A lysine on a helix of the glutamate-rich protein GrpB stands out in the site considered here, because three side chains of a 68-residue minibinder converge on it: a tyrosine, an isoleucine and a glutamate. The structures and binding effects that follow are all computed, and none of the binders has been made or assayed.

The target sequence is MEEVVVMDYEPEWRHAFAQEKIKILSAMTGLEVRIEHIGSTAVQGLGAKPTIDIMAGVSELGLVDERYIRRLEQIGYEYVPKPEFPERMFFRRGLWRAGTHHLHIYRYQGKHWADQLLFREYLKKDTSTREQYFNLKKELEAQFKHDRVSYTNGKDDFIRSVIERARQDSDWMRQLDIGGE

The starting binder sequence is RMREGDRFYLLYDRESGMYFIVIFDANDNLVFVESEDRLRVRQEGDYIYAYSYAERREFYFRAEDVRR

Predicted starting complex, target first:
């Protein structure tokens, strides 16, 4: 849990994601699942902490039972229960202080699924917003160098505001077919 | 939908940053090819062709080479 390090975009982040996507698809054989690269590492040109965020969408979270939890653990994804947030199952891969991959499982085309993709796509299309986000992350890095929790929380208002703006661009929203009802 | 016995292979093109997940069934028949972007896929003999609409570009590979 030590230093927060925001680095420049690394093209290898796409390759790292692809390597994990194939493993997760294999571990979740038998379920209908969609796998998306989310978070800052999914946005070309956006500097970030080098944590690969992966999102899986399923029709119901209850379908991800003990069998699938064990399969994901066998490929290194530790289940981290969050009883206060039952709409997400969260898995973490990586050593303490060296976390490299996070897997988030949401209901496919539910609110959280849609919010994640909407944020990603807005950052891809709007350079000014992408630059504002990077600058915010650098400020948070400087302020919370040794406090990952405060660093993460400091982004919440910005993320929410971007999603609100994105939802008001109804023509663009319609083109994305993200769901979110 | 993936089924038991399906085999998954990853191809990654470092120059373009494109990845392809190629799926074969237990009998070595191509099931599909998945990428970040939408693809139109066809197979002629041992060659698999994948057209990327986003890149406006066709990629190709030998099925035999993928499975190695």
């Amino acid at each position: 849990m030590e230093e927060v390090v925001v680095m420049d975009y690394e093209p290898e982040w796409r390759h790292a994601f692809a390597q994990e996507k194939i493993k997760i698809l294999s571990a979740m054989t038998g379920l209908e699942v969609r796998i998306e690269h989310i978070g800052s590492t999914a946005v070309q040109g956006l500097g970030a902490k080098p944590t690969i965020d992966i999102m899986a969408g399923v029709s119901e979270l209850g379908l991800v039972d003990e069998r699938y939890i064990r399969r994901l653990e066998q490929i290194g994804y530790e289940y981290v229960p969050k009883p206060e947030f039952p709409e997400r199952m969260f898995f973490r891969r990586g050593l303490w202080r060296a976390g490299t991959h996070h897997l988030h499982i949401y209901r496919y085309q539910g609110k959280h699924w849609a919010d994640q993709l909407l944020f990603r796509e807005y950052l891809k299309k709007d350079t000014s917003t992408r630059e504002q986000y990077f600058n915010l992350k650098k400020e948070l890095e400087a302020q919370f160098k040794h406090d990952r929790v405060s660093y993460t929380n400091g982004k919440d208002d910005f993320i929410r505001s971007v999603i609100e703006r994105a939802r008001q661009d109804s023509d663009w929203m319609r083109q994305l077919d993200i769901g979110g009802e | 939908r993936m089924r038991e016995g399906d085999r998954f292979y990853l191809l990654y093109d470092r120059e373009s940053g494109m990845y392809f997940i190629v799926i074969f069934d237990a009998n070595d028949n191509l099931v599909f090819v998945e990428s970040e972007d939408r693809l139109r896929v066809r197979q002629e003999g041992d060659y698999i062709y994948a057209y990327s609409y986003a890149e406006r570009r066709e990629f190709y590979f030998r099925a035999e080479d993928v499975r190695r």

The lysine is target K21, and its binder partners are Y19, I21 and E34, on the second and third strands. The binder's first strand lays F8, L10 and Y12 along the same helix, while its loops supply salt bridges at one end of the site and M2 at the other. Each step makes one change to the current lead, initially the starting binder, and is judged against it.

The first step, E4->N, alters a binder loop residue that only grazes target T29 and R71. Following this change, the target is predicted to be bound less well than by the current lead, so E4 stays. The variant cannot be placed reliably on the target, and the glutamate's marginal contacts do not explain why.

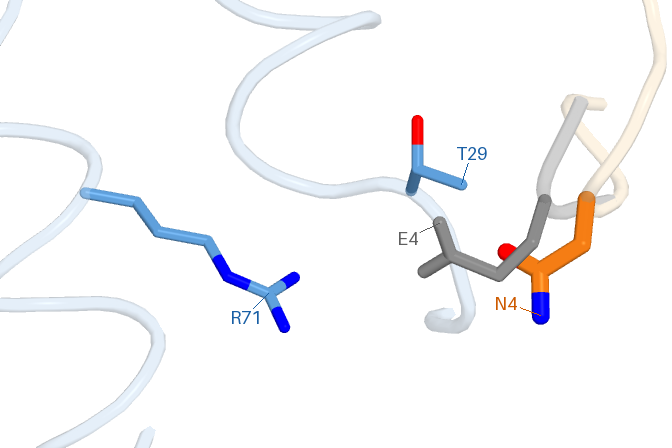
Binder change E4->N beside target T29 and R71, with the old side chain in gray, the new one in orange and target residues in blue. The close-ups each come from a single predicted structure, whose polar contacts are dashed; a bond that most other predictions lack is treated as absent in the text.

Binder R14, also in a loop, forms a salt bridge with target E12, and R14->E reverses its charge. The change has essentially no effect on predicted binding and is not kept. The glutamate finds no lasting partner, which suggests that the bridge contributes little, as is common for ion pairs exposed to water.

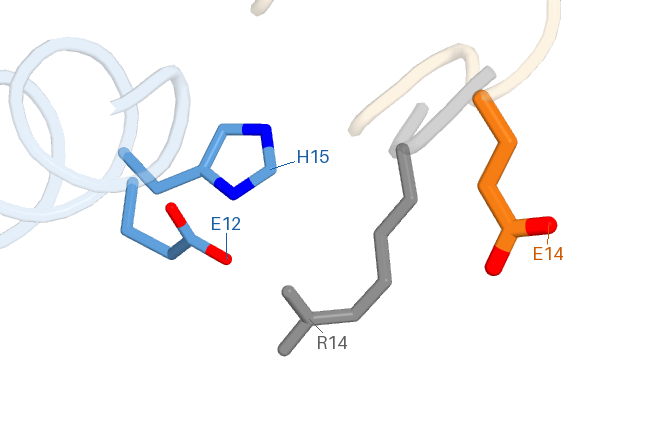
Binder change R14->E with target E12 and H15.

R14->Q replaces the same partner of target E12 with a neutral amide. In the model, this leaves the binder about as sticky toward the target as before, and arginine remains. Glutamine makes no steady contact, and the bridge from binder E36 to target K124 also disappears, so that pair too may be dispensable.

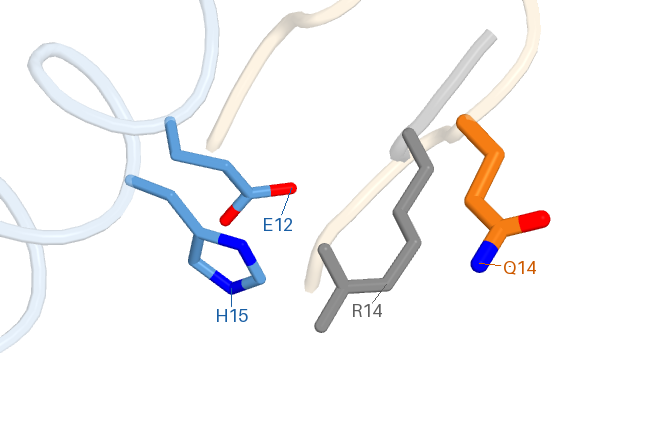
Binder change R14->Q with target E12 and H15.

On the first strand, F8->A removes a ring that rests against target I22 and S26. With this change, the target is expected to be bound better, and the variant becomes the current lead. Alanine still touches I22, while binder M2 now reaches S26. A smaller side chain plausibly lets the strand and nearby loop settle more comfortably against the helix.

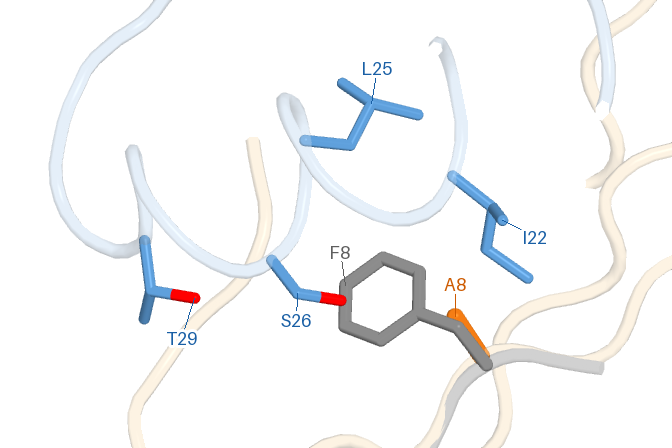
Binder change F8->A with target I22, L25, S26 and T29.

Binder E34 both lies against target K21 and pairs with its charge. E34->W greatly weakens predicted binding and is set aside. No dependable bound arrangement emerges, probably because a bulky, uncharged indole is a poor substitute for a carboxylate beside the lysine.

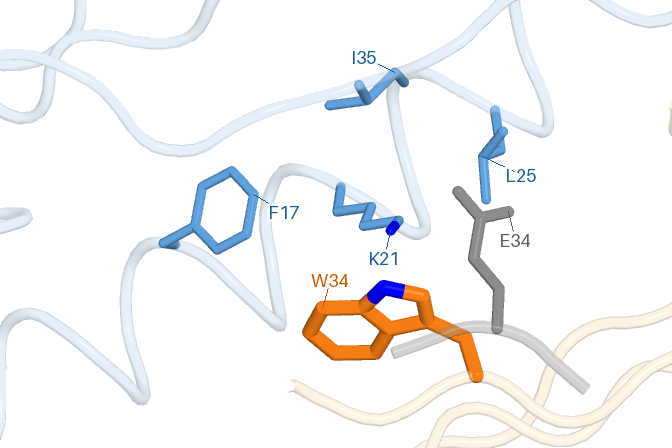
Binder change E34->W with target F17, K21, L25 and I35.

At the binder's amino terminus, R1->M replaces an arginine that merely brushes target L31 and E32. In the computed complex, it renders the binder stickier toward the target, and it is carried forward with A8. Methionine lies against G30, L31 and E32, so a flexible nonpolar chain appears to fit this target loop better than a charged one, despite the nearby acid.

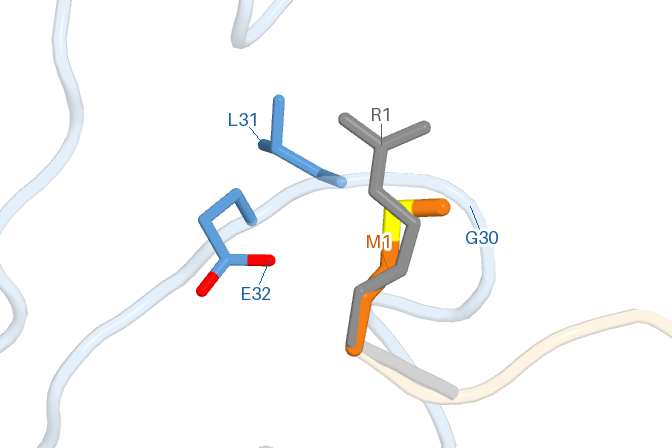
Binder change R1->M with target G30, L31 and E32.

L10->Y puts an aromatic ring on the first strand, where leucine covers target A18 and Q19. Following it, the target is predicted to be bound far worse than by the current lead, which keeps L10. Tyrosine touches A18 and I22 and hydrogen-bonds to target H15, but binder Y19 loses its hold on K21, and binder R14 its salt bridge. The ring may be too large for the space over A18, displacing its neighbours.

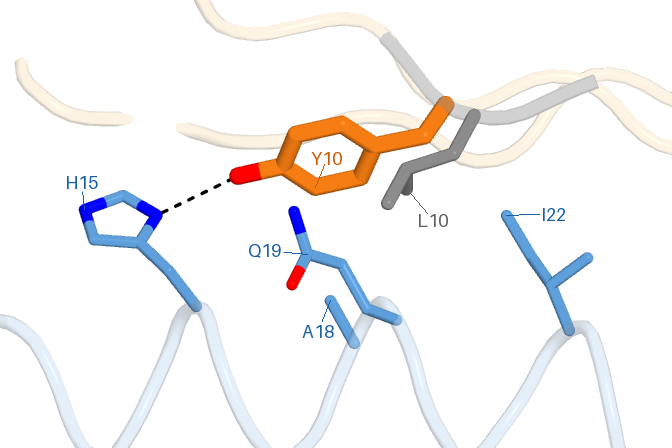
Binder change L10->Y with target H15, A18, Q19 and I22.

Binder M2 sits against target L25, S26 and T29, with a hydrogen bond between its backbone and that of G30. M2->Y sharply weakens modelled binding and is dropped. Tyrosine retains all these contacts, and binder E4 now meets T29, but binder I21 parts from target L25. A rigid ring may wedge the surfaces apart, although the contacts only partly account for so large a loss.

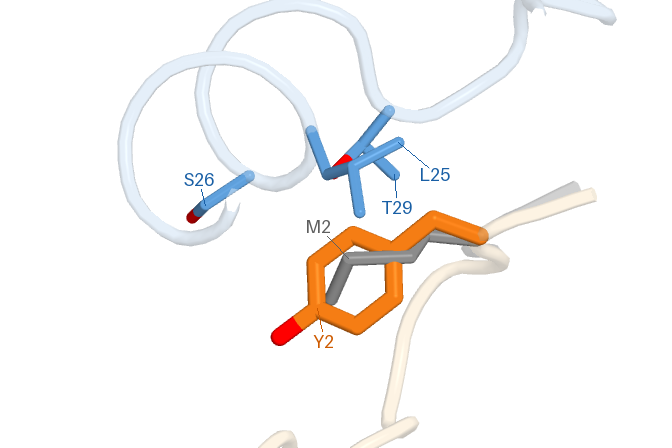
Binder change M2->Y with target L25, S26 and T29.

On the second strand, Y19->E exchanges for an acid the ring that spans target F17, A18 and K21 and hydrogen-bonds to the lysine. In the prediction, this makes the binder much less sticky toward the target, and Y19 is retained. Glutamate turns to target H15, touching it and forming a hydrogen bond, while binder Y12 leaves H15, binder R14 loses its bridge and E34 no longer lies against K21. A negative charge apparently cannot replace the ring's broad contact with the helix.

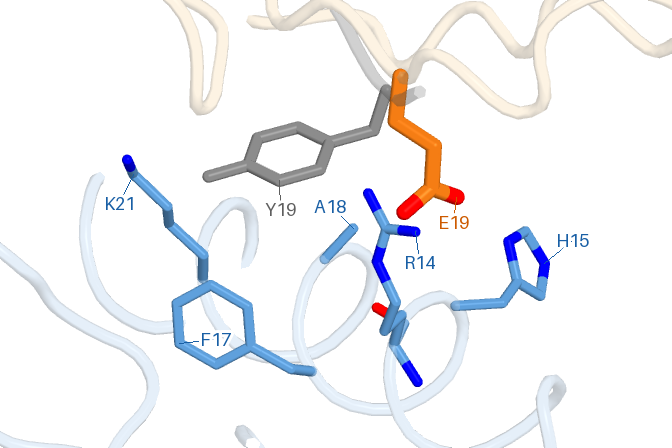
Binder change Y19->E with target R14, H15, F17, A18 and K21.

L10->N gives the position over target A18 and Q19 a polar side chain close to leucine in size. After this change, the target is expected to be bound far less well, and the current lead stands. The binder's placement becomes uncertain. A likely cause is that an amide is costly to bury against the methyl group of an alanine.

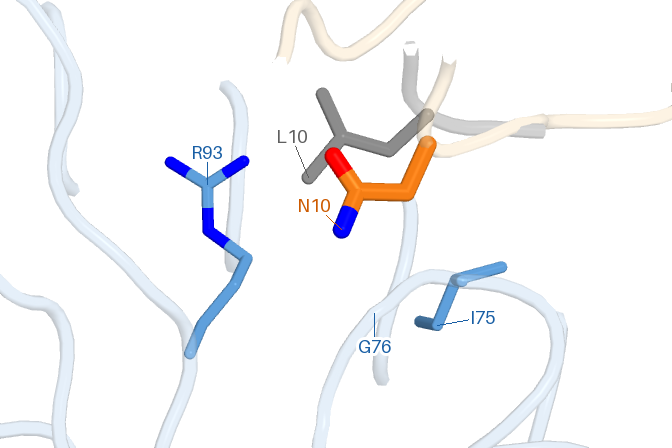
Binder change L10->N, with the old binder laid onto the new pose, near target I75, G76 and R93.

L10->I keeps the residue facing A18 and Q19 hydrophobic but moves its branch nearer the backbone. It weakens predicted binding, though less than tyrosine or asparagine, and is not adopted. Isoleucine touches target A18 and I22, and hydrogen bonds appear from binder Y12 to target Q19 and from the binder's G17 backbone to target H15. However, binder R14 loses its bridge and E34 its packing with K21. Shape therefore seems to matter here along with hydrophobicity.

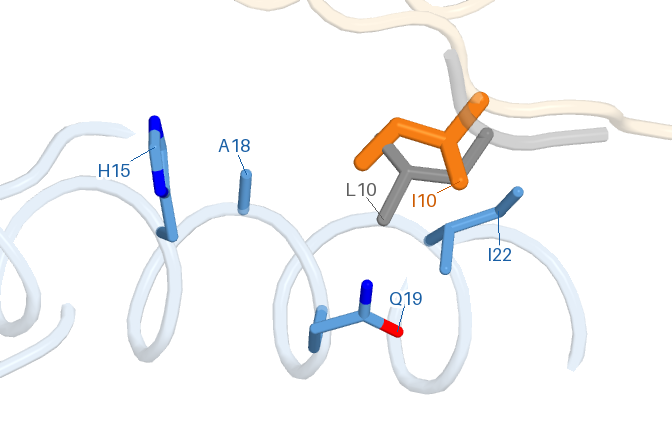
Binder change L10->I with target H15, A18, Q19 and I22.

F32->R alters a third-strand residue that has no sustained contact with the target. In the model, it renders the binder stickier, and R32 joins M1 and A8 in the current lead. Arginine makes no sustained contact either, so the interface offers no direct explanation. Replacing a possibly exposed hydrophobic ring with a charge may benefit the binder's own surface.

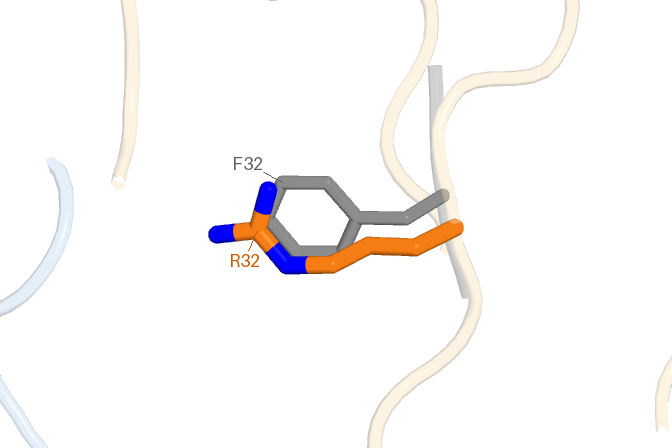
Binder change F32->R, with no target residue close enough to be drawn.

R14->L makes the binder's partner for target E12 nonpolar. Following it, the target is predicted to be bound worse, and the change is discarded. Leucine has no stable contact with the target. Because glutamate and glutamine give up the same salt bridge without evident cost, the penalty more likely comes from placing a hydrophobic group in a polar setting.

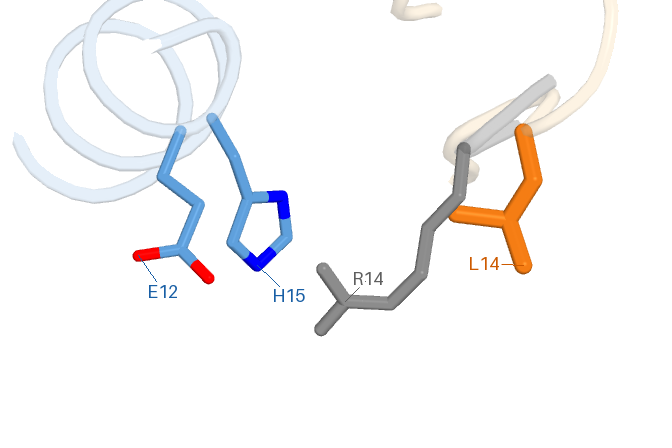
Binder change R14->L with target E12 and H15.

E34->D shortens by one methylene the binder acid that pairs with target K21. It has no appreciable effect on computed binding, and E34 stays. Aspartate preserves the salt bridge, which, taken with the tryptophan result, suggests that a compact acid matters more than its exact reach.

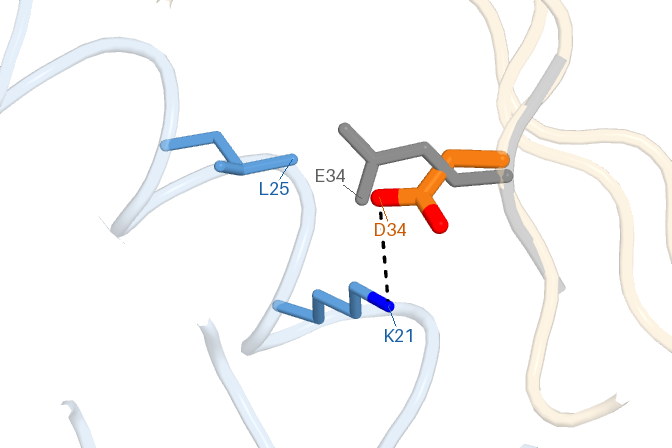
Binder change E34->D with target K21 and L25.

Y12->W enlarges the first-strand ring that leans on target H15. As modelled, the binder is hardly more or less sticky toward the target, so tyrosine is kept. Tryptophan maintains the H15 contact and adds one with target R14. Either ring seems able to cover the histidine, with little gained from the extra area.

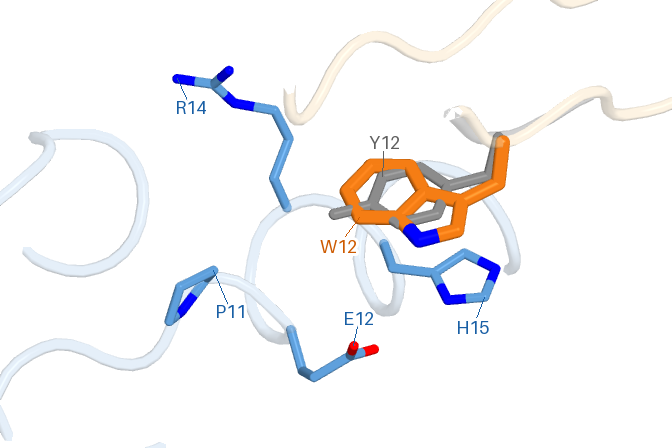
Binder change Y12->W with target P11, E12, R14 and H15.

The best design of the series carries R1->M, F8->A and F32->R. It is predicted to bind far better than the starting binder, and its interface is modelled with confidence.

Its sequence is MMREGDRAYLLYDRESGMYFIVIFDANDNLVRVESEDRLRVRQEGDYIYAYSYAERREFYFRAEDVRR

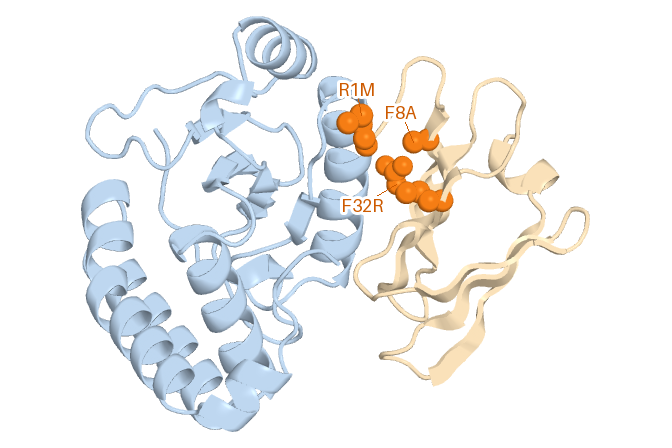
The whole final complex, with the target in pale blue, the binder in pale orange and the side chains that differ from the start as orange spheres.

Against GrpB, the predictions favor a closely fitted, largely nonpolar face along the helix. Its core is binder L10 over target A18 and Q19, together with Y19 across F17, A18 and K21. Binder I21, which is never varied, adjoins them on K21, I22 and L25, and an acid of either length at position 34 pairs with the lysine. Toward the end of the helix and the loop beyond, the models prefer a small residue at binder position 8 and flexible methionines at 1 and 2. Position 12 accepts tyrosine or tryptophan, position 14 accepts polar side chains regardless of charge, and position 32, outside the contact surface, fares better with arginine than with phenylalanine. The changes to avoid, on these predictions, are bulky rings at 2, 10 or 34, an amide or an earlier branch at 10, an acid at 19, leucine at 14 and asparagine at 4.